A binder for this site faces a problem of mixed chemistry. The surface runs across helix, strand and loop, with greasy side chains that shed water readily lying beside acidic and polar groups that are costly to bury without a partner. The target is [ribosomal protein bS18]-alanine N-acetyltransferase from Gammaproteobacteria, and the binder is a 68-residue minibinder.

Target sequence: MSAVLQLSEFAIRPMQQIDITNIMLIETVAYTHPWTEGIFRDCLRVGYPAWVLEQNGILLGYALLSIVLDEAHILNLCIHPDYQRCGHGQRLLSHLFEIACQQHLKTMLLEVRASNTAAYRLYTMMGFIEVGIRKHYYPTDNIHIREHALILTKIL

Starting binder: DKIDKIKRRALEKILEKFVKDKSLREQVLEMYDKGKGSAKEIVDFVISKDPSVPEKLFTIDLELLLKP

The predicted pose of the binder on its target:
């Protein structure tokens, strides 16, 4: 059997409850303080817009939004660590821009750890600007120390 | 005023997402109309009546709506 030439097939599709087990495998290796499985299931149940990124049927990443008034809040955007720095974060984020623009939203916002320089660079490259901080927002490995969140926004 | 009406309608939409009991949703809107409704106060009230509401997500939406 000869090897089949593979065209990379990327798909972004709505997240489903069946995806959550595989999402948790990514979430737990990507973050030291991951969301729980219950949080993901609640997001779907209450109807937050959520998507997964697949390549050849393999889940590589996911993103979730909340939309309130004319703003979209990126609640989570994650790419499996082994597939980062390949443009997948930009691919997912561009999809979220498209969704927000289709709904005529005016801004997107998110929080990011001050120490997460890779994500910060992605967001600023994609047109987000820093507009504030939430002091002592994120947990750290030291239970007595919490890390600041940077608040980033993009005008659509 | 017009800004208050827009926020009130957004609050209605958030409540429909999280709270199935119409009577409870109306009680929250009444709290809001009376000027009694920080995000925390609304969350605490709703959770006291319906503990199945996912508190963290509800808080996120309300804080987006009711930020100063």
């Amino acid at each position: 059997m000869s090897a089949v030439l593979q065209l990379s097939e990327f798909a972004i599709r709505p997240m489903q409850q069946i995806d959550i087990t595989n999402i948790m495998l990514i979430e737990t290796v990507a973050y030291t303080h991951p969301w729980t499985e219950g949080i993901f299931r609640d997001c779907l149940r209450v109807g937050y817009p959520a998507w997964v990124l697949e390549q050849n049927g393999i889940l590589l990443g996911y993103a979730l939004l909340s939309i309130v008034l004319d703003e979209a809040h990126i609640l989570n955007l994650c790419i499996h660590p082994d597939y980062q720095r390949c443009g997948h974060g930009q691919r997912l984020l561009s999809h979220l821009f498209e969704i927000a623009c289709q709904q005529h939203l005016k801004t997107m916002l998110l929080e990011v750890r001050a120490s997460n320089t890779a994500a910060y660079r992605l967001y600023t490259m994609m047109g987000f600007i820093e507009v504030g901080i939430r002091k002592h927002y994120y947990p750290t490995d030291n239970i007595h120390i919490r890390e600041h969140a940077l608040i980033l926004t993009k005008i659509l | 005023d017009k800004i208050d009406k827009i926020k009130r309608r957004a609050l209605e939409k958030i409540l429909e997402k999280f709270v199935k009991d119409k009577s409870l949703r109306e009680q929250v809107l009444e709290m809001y109309d009376k000027g009694k409704g920080s995000a925390k106060e609304i969350v605490d009230f709703v959770i006291s009546k319906d503990p199945s509401v996912p508190e963290k997500l509800f808080t996120i939406d309300l804080e987006l709506l009711l930020k100063p």

All structures and binding outcomes here are computed from a model of the interface, and none is measured. Each variant applies its swaps to the incumbent, the best binder so far, and is judged against it.

Q: Relative to the starting binder, would Ala10→Met be expected to raise or lower binding?

A: Lower it sharply, most likely. Ala10, in the binder's first helix, rests against target Leu69. With methionine there, the model finds no reliable placement for the binder, which suggests that this spot has little room for a longer side chain.

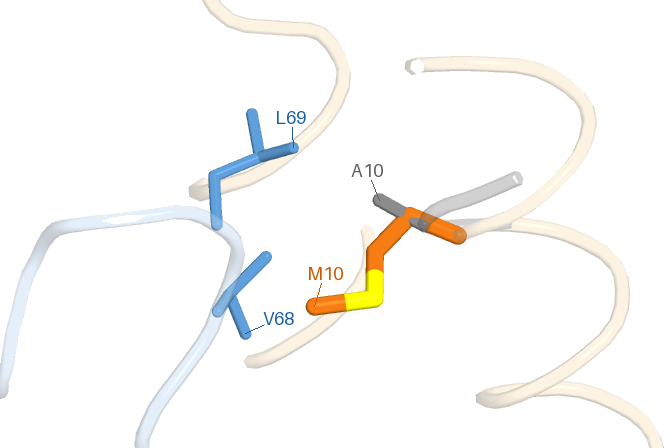
Ala10→Met beside target Val68 and Leu69, with the old side chain gray, the new one orange and target residues blue. These views use one predicted model apiece and draw its polar contacts as dashes; a bond that most other predictions lack is treated as absent in the text.

Q: Is any binding benefit predicted from Ile14→Leu?

A: None; it is a predicted liability. Ile14, a turn further along that helix, leans on target Val68. Leucine loses steady contact, although binder Lys7 now reaches target Leu69. The isomers are similarly greasy, so the difference probably lies in where they branch.

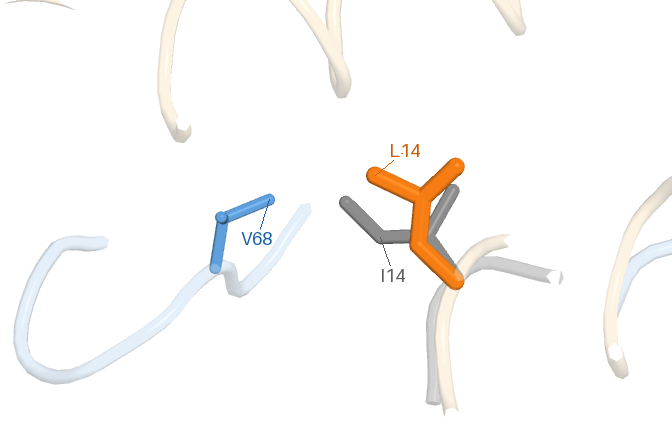
Ile14→Leu near target Val68.

Q: True or false: a variant with Ser52→Asp, Asp61→Lys and Leu65→Asp would outperform the incumbent in predicted binding.

A: False, it would underperform badly, with no dependable docking. Loop residue Ser52 only grazes target Arg45. In the binder's fourth helix, however, Asp61 hydrogen-bonds to target Tyr48 and Ser66, and Leu65 covers target Val68 and Leu69. Reversing the charge at 61 and putting an acid against greasy residues are both plausible, inseparable causes.

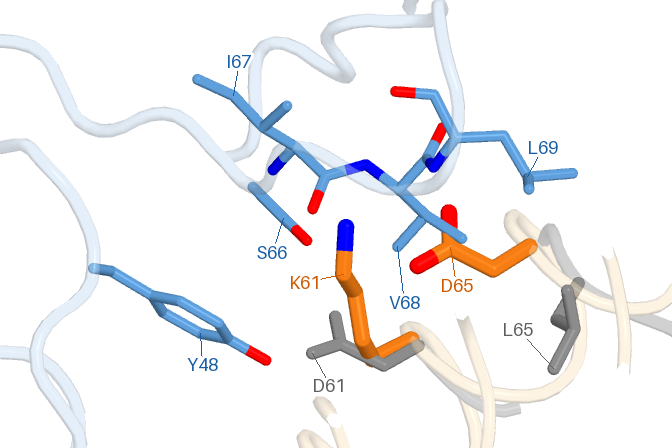
Asp61→Lys and Leu65→Asp, overlaid on the incumbent's pose, near target Tyr48, Ser66, Val68 and Leu69.

Q: Would Asp4→Arg be expected to raise or lower binding?

A: Raise it, most likely, and this variant becomes the incumbent. Position 4, early in the first helix, makes no lasting contact with the target as either residue, so contacts do not explain the gain. Added positive charge might suit the site's acidic groups from a distance, but that is conjecture.

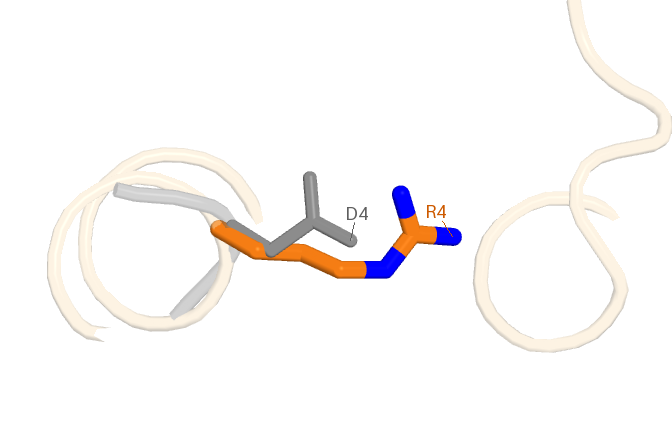
Asp4→Arg, with no target residue close enough to draw.

Q: Does the model find any binding benefit from Ile6→Lys, Gly37→Ala, Lys56→Trp and Leu64→Arg together?

A: Yes, a predicted benefit, and all four swaps carry forward. In the first helix, Ile6 only brushes target Leu69, whereas lysine lies against it and forms a salt bridge with target Asp70. In the fourth helix, Trp56 meets target Trp35 and Ile39, where lysine had no steady partner. Arg64 keeps leucine's contact with target Val68, hydrogen-bonds to target His73 and the Ser66 backbone, and pairs with target Glu71, which binder Lys67 releases. Loop position 37 stays out of contact. Extra nonpolar burial and matched charges probably help, but no swap is tested alone.

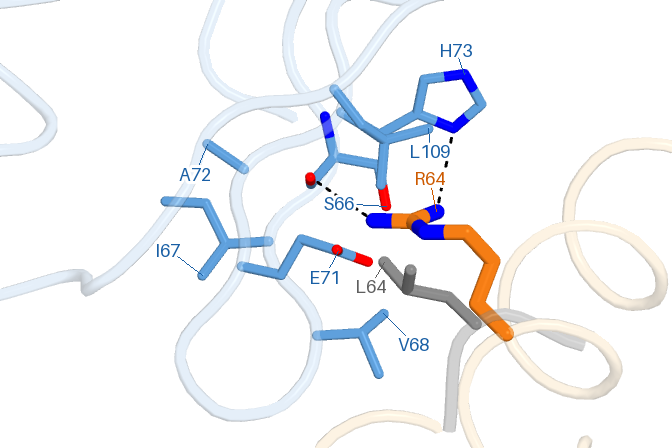
Leu64→Arg among target Ser66, Val68, Glu71 and His73.

Q: True or false: the Glu12→Lys variant would beat the incumbent in predicted binding.

A: False, the two would roughly tie, and the incumbent stays. Neither side chain at this first-helix position engages the target, and binder Lys17 loses contact with target Val46 at no evident cost. Positive charge is apparently no general remedy.

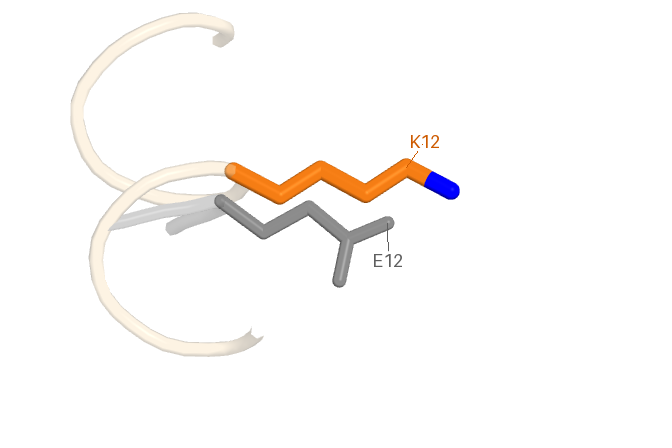
Glu12→Lys, with no target residue within drawing range.

Q: Should Ile47→Met raise or lower modelled binding?

A: Neither; it would likely leave binding about unchanged, so Ile47 remains. This third-helix position has no steady target contact before or after, and trading one nonpolar side chain for another there seems to matter little.

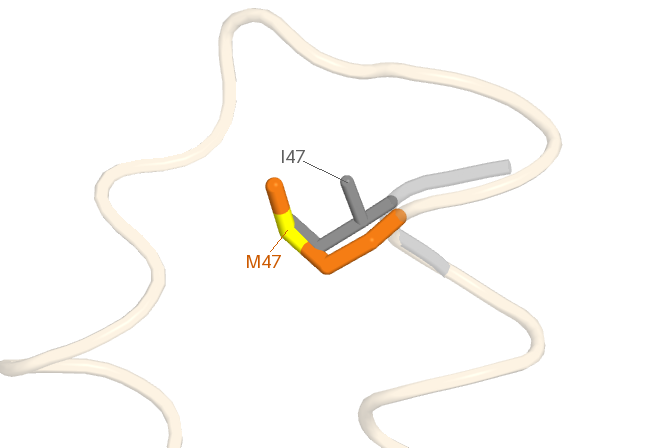
Ile47→Met, with no target residue near enough to show.

Q: Is any binding benefit expected from Phe18→His, Asp61→Gln, Arg64→Phe and Leu65→Ile?

A: None; the set is a large predicted liability. His18, in the first helix, keeps phenylalanine's contacts with target Val46 and Tyr48 and adds a hydrogen bond to the latter. But Gln61 loses the bond to target Tyr48, as does the backbone of binder Leu57. Phe64 trades arginine's polar links for contact with target His73, Leu109 and Glu111. Positions 61, 64 and 65 all let go of target Val68, so the fourth helix probably sits less snugly.

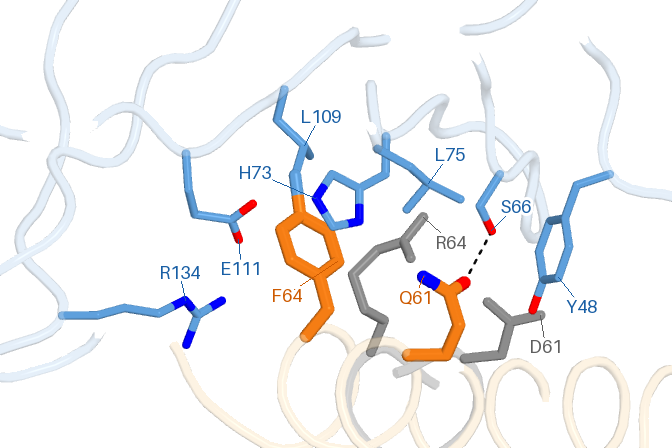
Arg64→Phe and Asp61→Gln near target Tyr48, Ser66, His73, Leu109 and Glu111.

Q: True or false: combining Lys17→Gln, Ser38→Thr and Arg64→Asn would improve on the incumbent's predicted binding.

A: True, it would outperform it, and the variant takes over as incumbent. In the first helix, Gln17 hydrogen-bonds to the backbone of target Val46, a residue that lysine merely touches. Asn64 gives up arginine's links to target Ser66 and Glu71 but keeps the Val68 contact and the His73 hydrogen bond. Binder Lys67 regains its salt bridge with target Glu71, and loop position 38 stays out of contact. A compact amide at 64 may leave that acid free for lysine, though the credit cannot be divided.

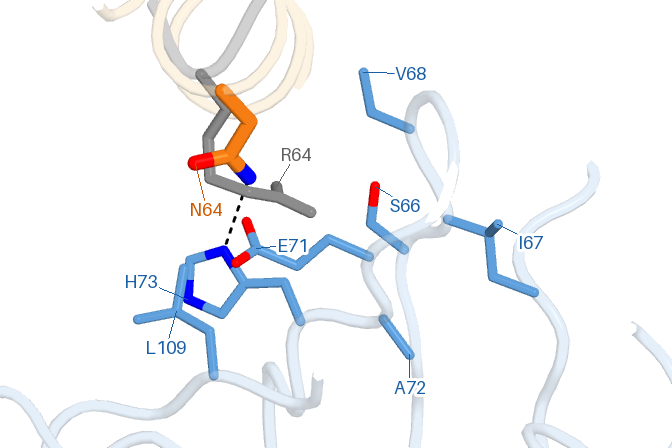
Arg64→Asn beside target Val68, Glu71 and His73.

Q: Would Ile14→Met, Phe18→Leu and Lys67→Arg together be expected to raise or lower binding?

A: Lower it greatly, most likely. Met14 still meets target Val68, and Leu18 still meets target Val46 and Tyr48. Arg67, in the closing loop, keeps the bridge to target Glu71 but approaches the like charge of target Arg134. Despite some new contacts, binder Leu57 loses its backbone bond to target Tyr48, and binder Ile60 and Asn64 slip off target Leu75 and Val68, respectively. Repulsion and altered shape may both contribute.

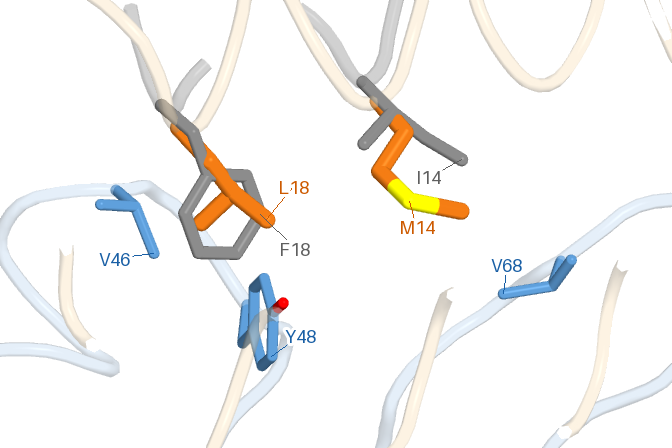
Phe18→Leu and Ile14→Met against target Val46, Tyr48 and Val68.

Q: Does any computed binding benefit come from Lys6→Asn, Leu57→Phe, Asp61→Leu and Leu65→Trp?

A: None; this is a severe predicted liability, and the model cannot settle on a complex. In the incumbent, Leu57 of the fourth helix nestles among target Asp42, Cys43 and Tyr48. Aromatic rings at 57 and 65 may crowd the surface, while Leu61 cannot supply aspartate's hydrogen bonds and Asn6 lacks the charge to pair with target Asp70.

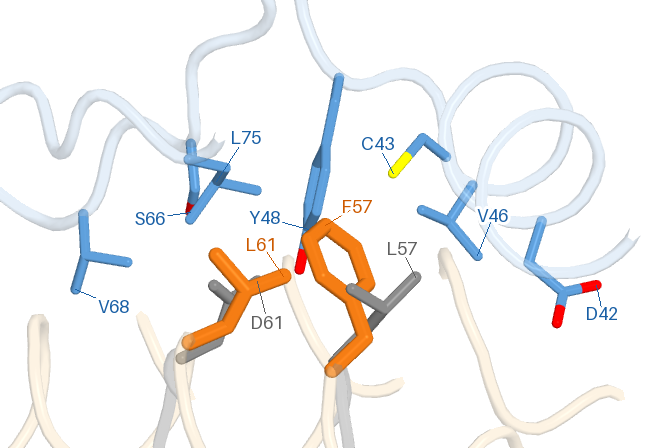
Leu57→Phe and Asp61→Leu, superimposed on the incumbent's pose, near target Asp42, Cys43, Tyr48 and Ser66.

Q: True or false: a variant carrying Ala10→Leu, Phe18→Met and Asn64→Ile would outperform the incumbent in modelled binding.

A: False, it would fall far short, with no trustworthy bound arrangement. Met18 removes the ring beside target Val46 and Tyr48, and the Ile64 side chain cannot hydrogen-bond to target His73. Leu10 again adds bulk facing target Leu69, a reasonable suspect given the result for methionine alone.

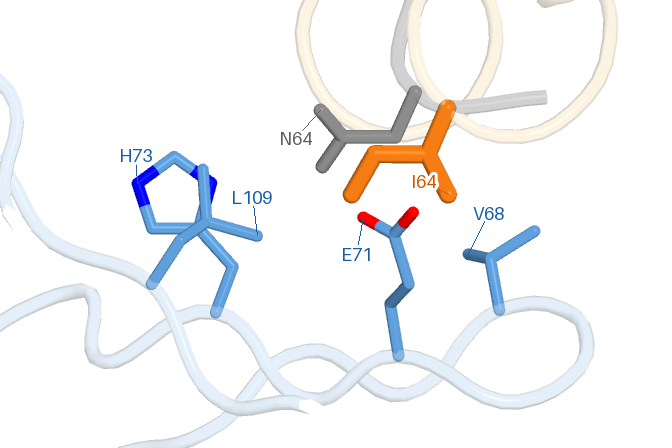
Asn64→Ile near target Val68, Glu71, His73 and Leu109.

Q: Relative to the incumbent, would Lys67→Ile raise or lower predicted binding?

A: Lower it steeply, most likely. The salt bridge to target Glu71 disappears, and isoleucine finds no replacement partner. Binder Lys7 and Asn64 also lose touch with target Leu69 and Val68, respectively. Lys67 gave up this bridge harmlessly when Arg64 took it over, which suggests that what matters is for the acid to have a positive partner.

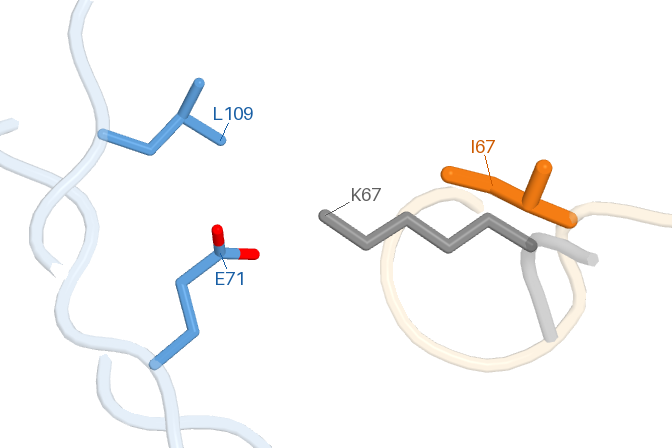
Lys67→Ile near target Glu71 and Leu109.

Q: Is any binding benefit predicted from Lys6→Met, Leu57→Glu, Asn64→Asp and Leu65→Lys?

A: None; it is a major predicted liability, and the binder's position becomes uncertain. Met6 cannot form the bridge to target Asp70. Judging from the incumbent, Glu57 and Asp64 would put acids near target Asp42 and Glu71, and Lys65 would bring charge to target Val68 and Leu69. Any of these mismatches could be responsible.

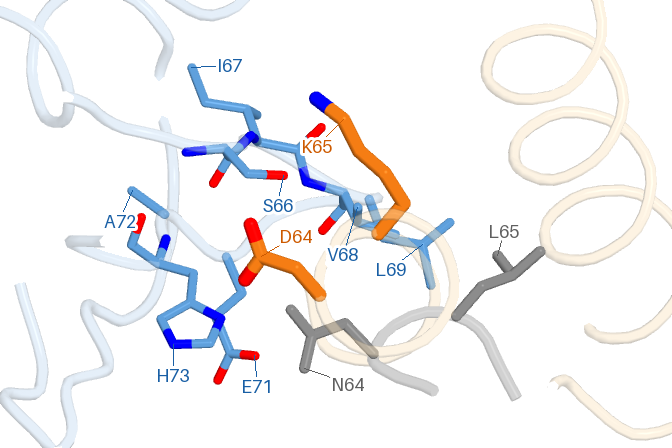
Asn64→Asp and Leu65→Lys, laid onto the incumbent's pose, near target Val68, Leu69, Glu71 and His73.

Q: True or false: Trp56→Phe, Leu57→Met and Leu65→Ile together would give better predicted binding than the incumbent.

A: False, the variant would underperform by a wide margin. Phe56 still reaches target Trp35 and Ile39, but Met57 loses target Asp42 and the backbone bond to Tyr48. Ile65 again fails to hold target Val68 and Leu69. Binder Lys6, Lys7 and Ile60 shed nonpolar contacts, and binder Lys67 nears target Arg134. Preserving greasiness seems insufficient when shape changes.

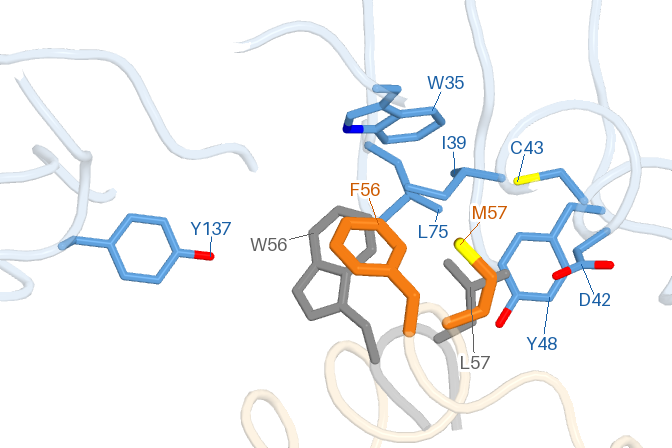
Leu57→Met and Trp56→Phe near target Trp35, Ile39, Asp42, Cys43 and Tyr48.

Q: Would Ile14→Val, Asn64→Asp and Leu65→Asn be expected to raise or lower binding?

A: Lower it drastically, most likely, and no credible complex emerges. All three positions touch target Val68 in the incumbent. Valine is shorter and the new residues at 64 and 65 are polar, so the nonpolar cover probably thins, while Asp64 may also repel target Glu71.

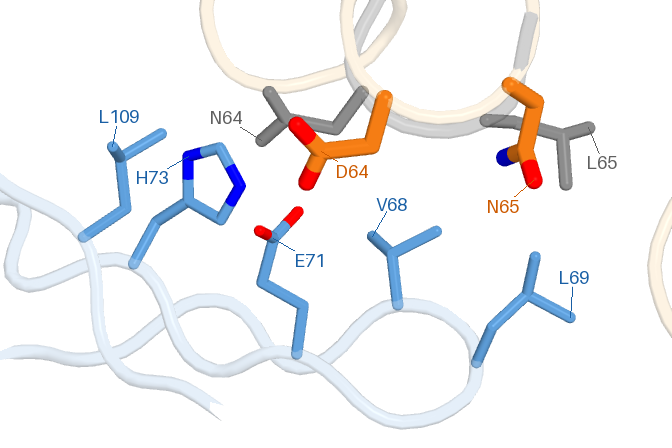
Asn64→Asp and Leu65→Asn beside target Val68, Leu69, Glu71 and His73.

Q: Does the model show any binding benefit from Ile14→Val, Gln17→Arg and Pro54→Ile?

A: None; it is a heavy predicted liability, without a well-defined docking. Valine may fall short of target Val68, and arginine replaces the amide that bonds to the target's Val46 backbone. Pro54 rests on target Asp42, and removing its rigid ring could loosen the loop before the fourth helix. These causes cannot be told apart.

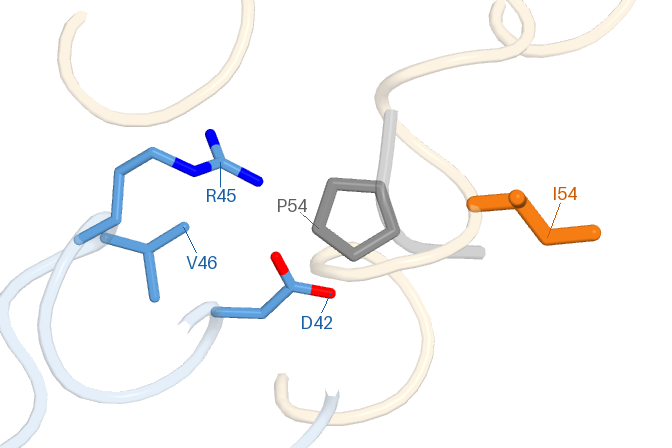
Pro54→Ile, placed on the incumbent's pose, near target Asp42, Arg45 and Val46.

The best design overall is the incumbent formed by Lys17→Gln, Ser38→Thr and Arg64→Asn, which also inherits Asp4→Arg, Ile6→Lys, Gly37→Ala and Lys56→Trp. Its interface is confidently modelled, and it is predicted to bind far better than the starting binder.

Final binder: DKIRKKKRRALEKILEQFVKDKSLREQVLEMYDKGKATAKEIVDFVISKDPSVPEWLFTIDLENLLKP

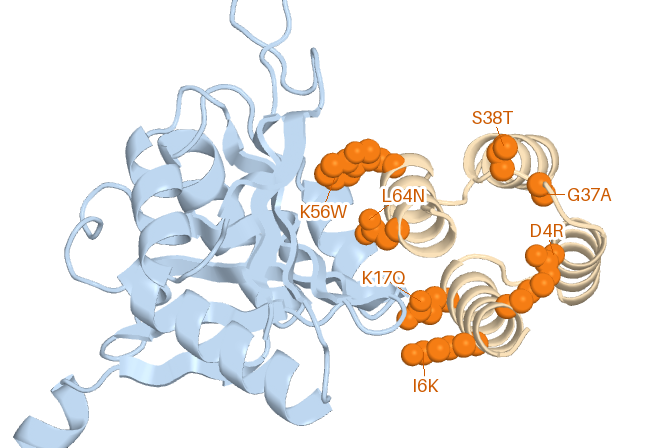
The whole final complex, with the target pale blue, the binder pale orange and side chains that differ from the start as orange spheres.

The predictions favor closely fitted nonpolar cover for target Val68 and Leu69: a small Ala10, with Ile14 and Leu65. They also favor binder Phe18 against target Val46 and Tyr48, Pro54 and Leu57 beside target Asp42, Ile60 on target Leu75, and a large aromatic at 56 for target Trp35 and Ile39. The target's polar groups call for matching partners on the binder: Asp61 for Tyr48 and Ser66, Gln17 for the Val46 backbone, a hydrogen-bonding residue at 64 for His73, and lysines at 6 and 67 for Asp70 and Glu71.

Single swaps argue against added bulk at 10, leucine at 14 and a greasy residue at 67. Grouped swaps, less decisively, warn against replacing Phe18, Leu57, Asp61 or Leu65, and against setting like charges side by side. In these models the target wants the right side-chain shape on its greasy patches and a partner for the polar groups around them.